The nanobody in this study covered a largely helical patch on a prebacteriocin from Lactobacillaceae, a surface that mixed aromatic, charged and amide side chains. Every structure and binding outcome described here came from computational prediction, and none from experiment.

Target sequence: MNKSQTAVFNDIDKAYQDDEIQAIPELRDMLLGYAKQLNNNGNDDVIVAKVRSDISKYAILHQYQVPKALHDLYHDLDHKTYYGNTNVVPFIIN

Starting nanobody sequence: QVQLQESGGGLVQPGGSLRLSCAASGTTISENFMGWYRQAPGKERELVASIYSDGSTNYAESVEGRFTISRDNVKNTLYLQMNSLKPEDTAMYYCRDFDANSWGQGTQVTVSS

Structure prediction before any mutation:
Amino acid sequence: MNKSQTAVFNDIDKAYQDDEIQAIPELRDMLLGYAKQLNNNGNDDVIVAKVRSDISKYAILHQYQVPKALHDLYHDLDHKTYYGNTNVVPFIIN
Amino acid sequence: QVQLQESGGGLVQPGGSLRLSCAASGTTISENFMGWYRQAPGKERELVASIYSDGSTNYAESVEGRFTISRDNVKNTLYLQMNSLKPEDTAMYYCRDFDANSWGQGTQVTVSS
């Protein structure tokens, strides 16, 4: 994996290791699946888009009552948030 | 109950080689996403190498071309062959089963003159 793929993998894995995430099979299995796709040379931009979309769907279905680790992952995968461009409006998860 | 036991660490000179082993029980490593992590003092734990059930592998850029992950499905054992070792490779090395979210206790690798 290159640096970009490694950063995305580490963000996903940080959320995956969270005890609250581990206790929710849907979230645990979803995040593990994306980590496996990155390991198979998956495109990190495509995976980031899929993960953020799936987190958004989960949040809507659960009235924005989601684990903090999932909220943090959503924001960590925002390519522009860390580097000062926040024009992408994040979902209010917490 | 998944148990992972690392071995093969030690003290080695720069340019040397080591082979780490991870004996697994309570899981079948040939069916799982497996990996090696390392943690240097004061640093975060980082992924070094991984192997998926189909045999595909991935490496951190810092170790690519020097380290090789492999497994022996009969022995249910994961390996990390480490060649051309550098002082920067000094760390505690951990075996991980991603599917079980399980870690070994670690084996120390020290690369020093």
């Amino acid at each position: 994996m290159n640096k970009s793929q490694t950063a995305v993998f580490n963000d996903i894995d940080k959320a995956y290791q969270d005890d609250e995430i581990q206790a929710i099979p849907e979230l645990r299995d979803m995040l593990l699946g994306y980590a496996k796709q990155l390991n198979n040379n998956g495109n990190d931009d495509v995976i980031v888009a899929k993960v953020r979309s799936d987190i958004s769907k989960y949040a809507i279905l659960h009235q924005y009552q989601v684990p903090k680790a999932l909220h943090d992952l959503y924001h960590d995968l925002d390519h522009k948030t860390y580097y000062g461009n926040t024009n992408v409006v994040p979902f209010i998860i917490n | 109950q998944v148990q992972l036991q690392e071995s093969g660490g030690g003290l080695v000179q720069p340019g040397g080689s080591l082979r780490l082993s991870c004996a697994a029980s309570g899981t079948t490593i040939s069916e799982n996403f497996m990996g090696w992590y390392r943690q240097a003092p004061g640093k975060e734990r980082e992924l070094v190498a991984s192997i998926y059930s189909d045999g595909s592998t991935n490496y951190a850029e810092s170790v690519e071309g020097r380290f090789t992950i492999s497994r022996d499905n009969v022995k249910n054992t994961l390996y990390l062959q480490m060649n051309s070792l550098k002082p920067e490779d000094t760390a505690m090395y951990y075996c991980r089963d991603f599917d079980a979210n399980s870690w070994g206790q670690g084996t120390q690798v020290t690369v020093s003159s």

Residues are numbered sequentially along each chain, without an antibody numbering scheme. At the outset, the binder's F33 in CDR1 and framework L47 lay against target F9, while framework Y37 hydrogen-bonded to target D13. CDR2 reached the target's N-terminus, K36 and N39, and CDR3 formed salt bridges to target D13 and K36. Each variant was built from and compared with the parent sequence, meaning the best design up to that point.

## Variant 1: R96→G/D99→L

The CDR3 edits R96→G/D99→L had a strongly negative predicted effect. In the parent sequence, R96 paired with target D13 and lay against Q17, while D99 paired with target K36. Neither glycine nor leucine can form a salt bridge, and the variant could not be placed reliably on the target. Lost charge pairing was a likely cause, though the two edits could not be judged separately.

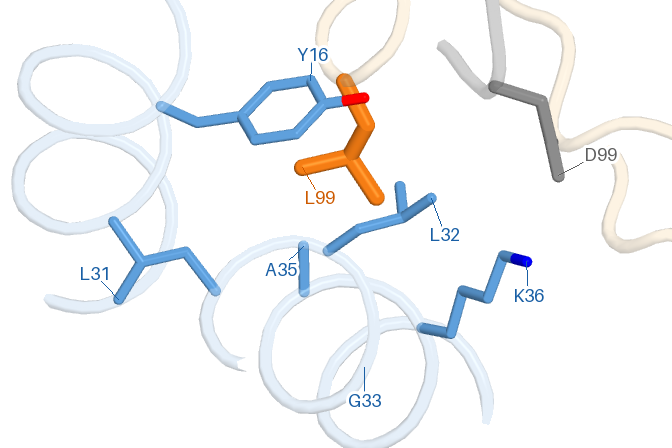
D99→L is overlaid on the parent's pose near target Y16, L32 and K36, with the old side chain gray, the new one orange and target residues blue. These views use one predicted model apiece and draw its polar contacts as dashes; only those that persist from model to model count as bonds in the text.

## Variant 2: Y52→F

With Y52→F in CDR2, computed binding went up. The tyrosine had rested on target K36, and phenylalanine kept that contact while also reaching N39 and N40, although binder F33 lost touch with A35. Removing the hydroxyl may have let the ring settle closer to the end of the target helix. This variant became the parent sequence.

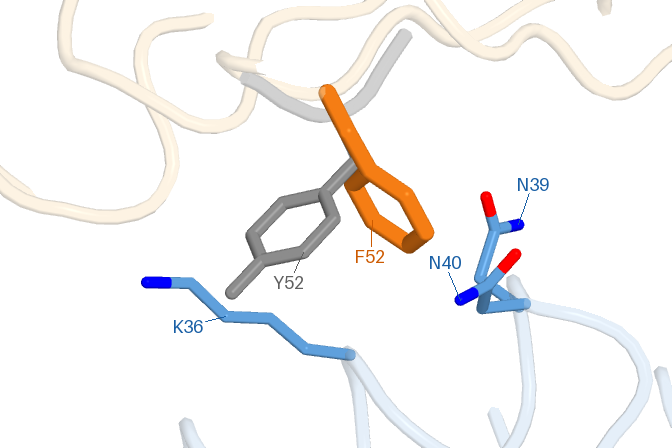
Y52→F is shown with target K36, N39 and N40.

## Variant 3: F33→P/F52→N/D99→T/N101→K

Combining F33→P/F52→N/D99→T/N101→K made predicted binding much weaker. The edits removed the rings that covered target F9, K36 and N39, took away the acidic partner of K36, and put a positive charge where binder N101 had met Y16, Q17 and Q22. No dependable binding arrangement emerged, and any of these changes could have contributed.

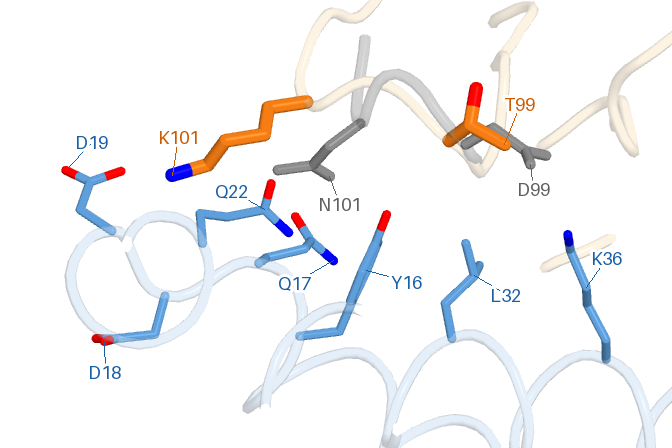
N101→K and D99→T are superimposed on the parent's pose near target Y16, Q22 and K36.

## Variant 4: F33→Y/N58→D/D99→E/N101→A

For F33→Y/N58→D/D99→E/N101→A, computed binding fell sharply. The model could not settle on a complex, so the new contacts were unknown. Tyrosine added a hydroxyl to the ring beside target F9, and aspartate removed the side-chain hydrogen-bond donor from binder N58, which had bonded to target M1 and N39. Glutamate lengthened the acid facing K36, and alanine shortened the side chain by Y16. Individually modest substitutions were poorly tolerated together.

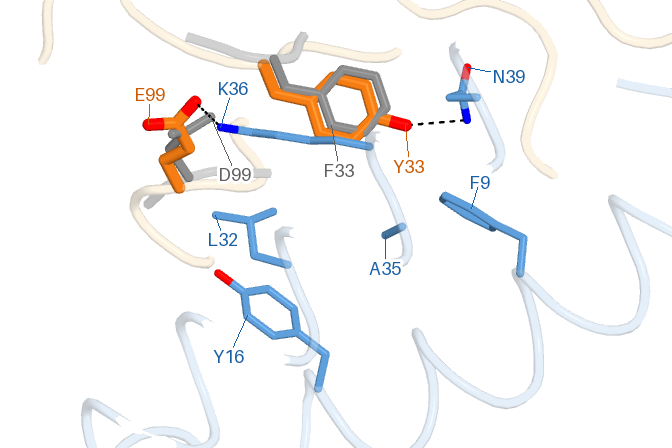
F33→Y and D99→E appear with target F9, L32, A35, K36 and N39.

## Variant 5: R96→Y

On its own, R96→Y was expected to hurt binding severely. Tyrosine is large enough to offer packing, but it cannot replace arginine's positive charge opposite target D13, and the predicted complex became unreliable. As a single edit, this pointed to the importance of R96, probably through its salt bridge.

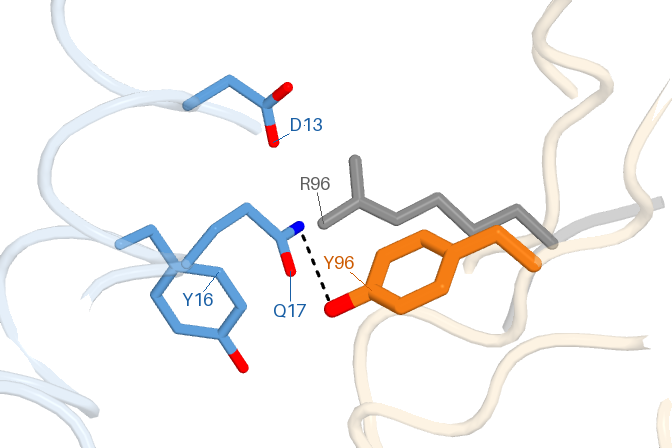
R96→Y is drawn beside target D13, Y16 and Q17.

## Variant 6: N58→L

The CDR2 edit N58→L greatly reduced predicted binding. Asparagine had hydrogen-bonded to the backbone of target M1 and N39, whereas leucine only leaned against those residues. Binder F33 regained its contact with A35. In this pose, leucine's nonpolar contacts apparently did not make up for the lost hydrogen bonds.

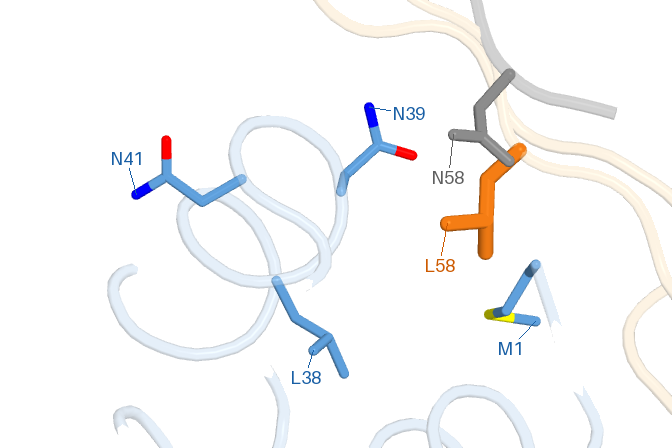
N58→L is shown among target M1, L38, N39 and N41.

## Variant 7: F33→L/S56→G/N58→L/F98→L

With F33→L/S56→G/N58→L/F98→L, predicted binding was stronger. The nanobody shifted on the target, and L58 now lay against target F9 instead of M1 and N39. In CDR1, L33 touched F9, A35 and K36. In CDR3, L98 kept the contact with F9 and the backbone hydrogen bond to Y16. G56, like the serine before it, hardly met the target.

Elsewhere, binder F52 traded N40 for F9, D54 took over from S50 in hydrogen-bonding to N39, and the Y59 backbone bonded to T6. Smaller hydrophobic side chains may have let the binder gather around F9 differently, giving L58 a partner it had lacked as a lone edit. No single change could take the credit, and all four were carried forward in the new parent sequence.

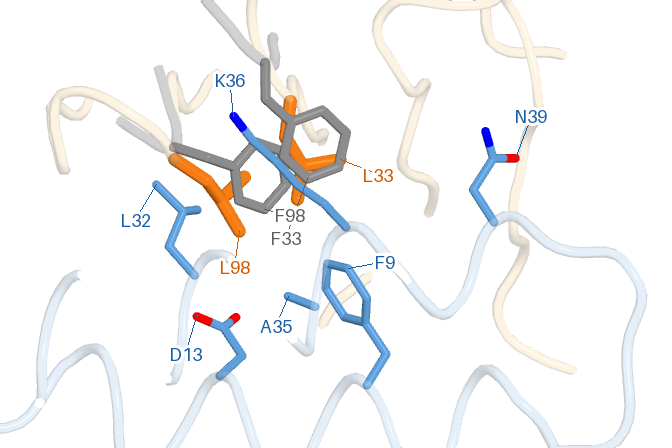
F33→L and F98→L are shown with target F9, D13, A35, K36 and N39.

## Variant 8: F52→L

After F52→L, predicted binding was essentially unchanged. Leucine gave up target F9 but kept K36 and N39 and reached N40. Binder L33 gained contact with N39, and the hydrogen bond to N39 passed from D54 back to S50. An aromatic ring thus seemed dispensable here, but with no clear gain, the parent sequence stayed.

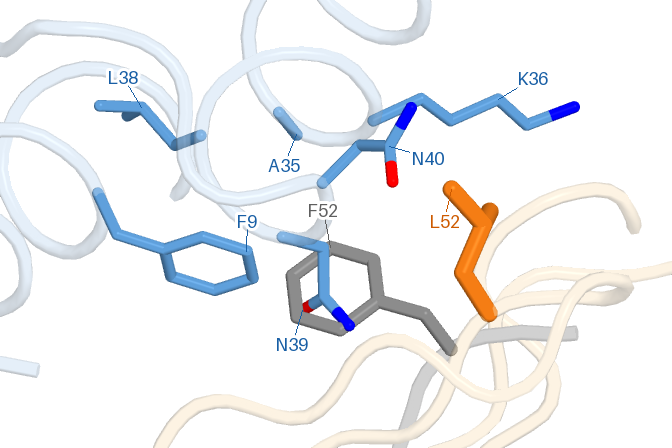
F52→L is pictured near target F9, K36, N39 and N40.

## Variant 9: S50→A/N101→S

The predicted effect of S50→A/N101→S was about neutral. Binder position 50 only grazed target F9 with either side chain. At position 101, packing against Y16 and Q22 gave way to a hydrogen bond with Q22, while binder L33 lost A35. These small exchanges may have offset one another, and neither edit was kept.

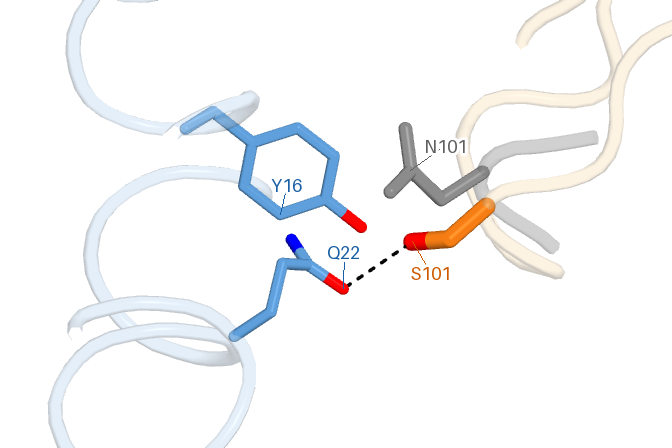
N101→S is drawn with target Y16 and Q22.

## Variant 10: F52→Q/L98→V

Computed binding held roughly steady with F52→Q/L98→V. Both positions lost target F9, but Q52 still met K36 and N39, and V98 packed against Y16 while keeping its backbone bond there. Hydrogen bonds formed from binder L47, S50 and D99, while those from D54 and Y59 disappeared. The interface appeared to rearrange without net benefit, so the parent sequence was retained.

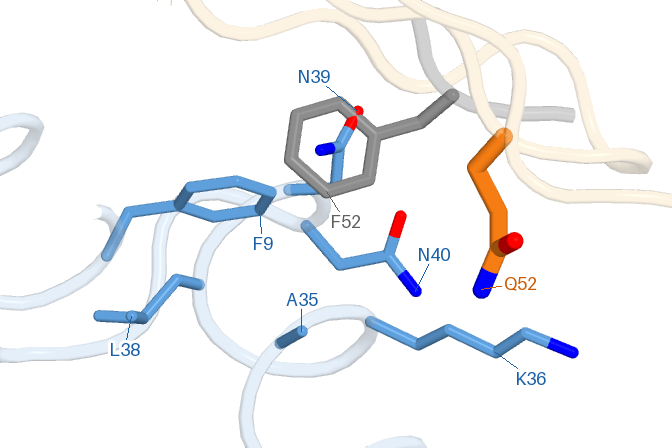
F52→Q appears alongside target F9, K36, N39 and N40.

## Variant 11: L33→I/G56→S/L58→V/Y59→D

The set L33→I/G56→S/L58→V/Y59→D weakened predicted binding. I33 touched only target K36, and V58 moved to M1 and T6, so both positions left F9. D59 lost the backbone bond to T6, and binder F52 lost K36, although S56 gained a hydrogen bond to N39. Isoleucine and valine branch closer to the backbone than leucine and may have fitted F9 less well, but neither edit was tested alone.

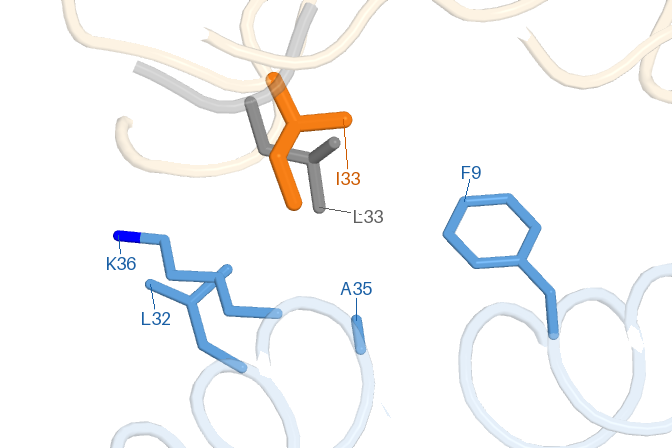
L33→I is shown facing target F9, L32, A35 and K36.

## Variant 12: L33→Y/R96→T

Predicted binding dropped steeply with L33→Y/R96→T. A bulky, polar-tipped ring replaced the leucine among target F9, A35 and K36, and threonine removed the charge opposite D13. No trustworthy complex was obtained. Given variant 5, losing R96 might have been enough, leaving the tyrosine's share uncertain.

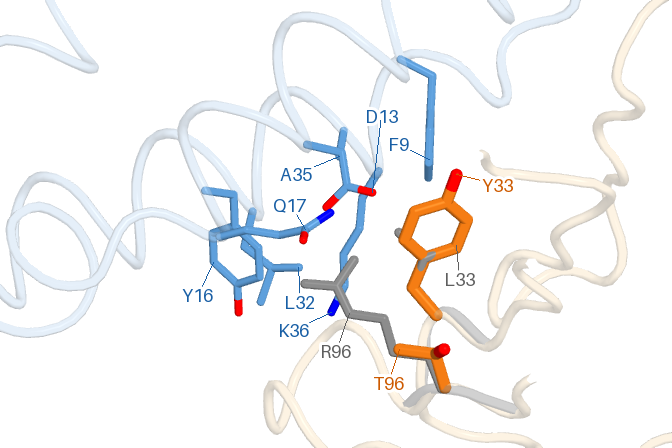
L33→Y and R96→T are laid over the parent's pose near target F9, D13, Q17 and K36.

## Variant 13: S50→T

The CDR2 edit S50→T left computed binding about where it was. Threonine, with its extra methyl group, packed against target F9, which serine had only brushed. The added contact brought no evident advantage, and the parent sequence kept serine.

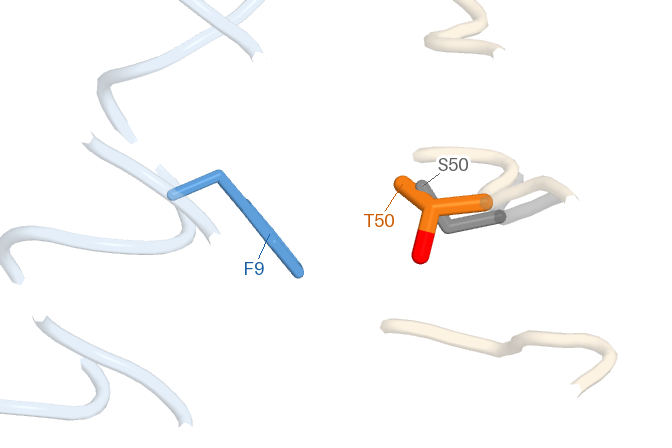
S50→T is shown next to target F9.

## Variant 14: L33→D

By itself, L33→D had a large negative predicted effect. Leucine had sat against target F9, A35 and K36, and with aspartate the model found no convincing placement. Although a lysine was nearby, the site probably called for nonpolar packing, where a carboxylate would pay heavily for shedding its water.

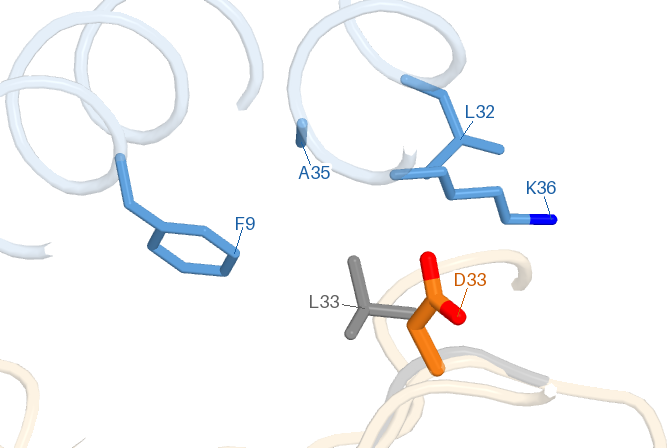
L33→D is modelled onto the parent's pose among target F9, L32, A35 and K36.

## Variant 15: F52→L/G56→E/D99→E/N101→W

With F52→L/G56→E/D99→E/N101→W, computed binding went down. E56 reached target N39, N40 and N41, E99 kept the salt bridge to K36, and W101 spread across Y16, Q17 and Q22. Binder L47, S50 and L58 also gained contacts. However, L52 touched only K36, binder L33 lost K36, and the hydrogen bonds from D54 and Y59 vanished. With gains and losses so mixed, the contacts did not clearly explain the decline, and the edits were dropped.

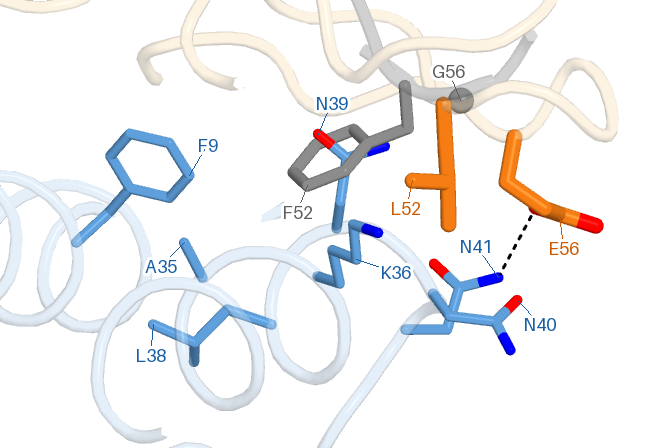
F52→L and G56→E are drawn with target K36, N39, N40 and N41.

## Variant 16: F52→S/N101→G

The pair F52→S/N101→G improved predicted binding. S52 left target F9 and K36 but stayed against N39 and hydrogen-bonded to N40. Binder D54 switched its hydrogen bond to N40, S50 bonded to N39 again, and L33 also reached N39. G101 made no lasting contact. A small polar residue at position 52 may have let CDR2 engage the two asparagines more fully, though the glycine could also have contributed. Both edits were kept.

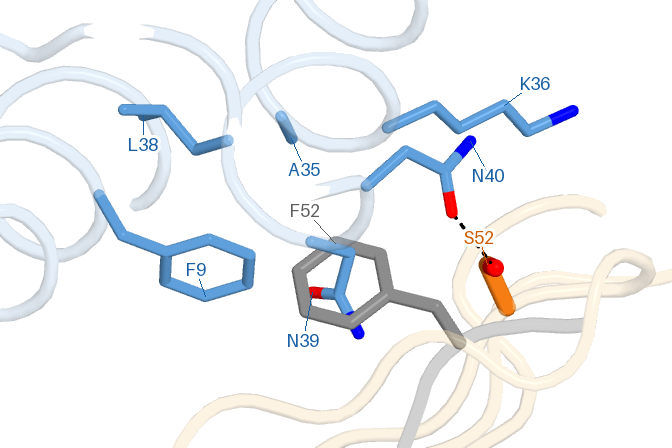
F52→S is shown with target F9, K36, N39 and N40.

## The resulting interface

Variant 16 was the best design overall, with a confidently modelled interface and much stronger predicted binding than the starting nanobody. Its net edits were F33→L/Y52→S/S56→G/N58→L/F98→L/N101→G.

Final nanobody sequence: QVQLQESGGGLVQPGGSLRLSCAASGTTISENLMGWYRQAPGKERELVASISSDGGTLYAESVEGRFTISRDNVKNTLYLQMNSLKPEDTAMYYCRDLDAGSWGQGTQVTVSS

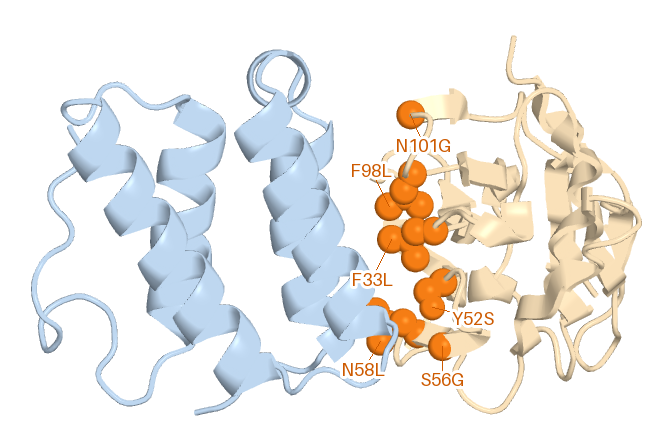
The whole final complex is shown with the target pale blue, the binder pale orange and side chains that differ from the start as orange spheres.

The predictions favored nonpolar side chains around target F9, supplied by binder L33, L47 and L58, although L58 succeeded only alongside other edits and a shifted pose. They also favored R96 opposite target D13, and every variant that replaced it fared far worse. Binder Y37 bonded to D13, D99 paired with K36, and the L98 backbone bonded to Y16, though none of these contacts was tested in isolation. Near target N39 and N40, the best design used the small polar side chains of S50, S52 and D54, together with a backbone bond from T57.

Binder positions 50, 52 and 101 tolerated several side chains, and extra contacts alone did not assure a predicted gain. The changes most clearly disfavored were removing R96, placing an acid at position 33, and giving up the hydrogen bonds of N58 without a new nonpolar partner for its replacement.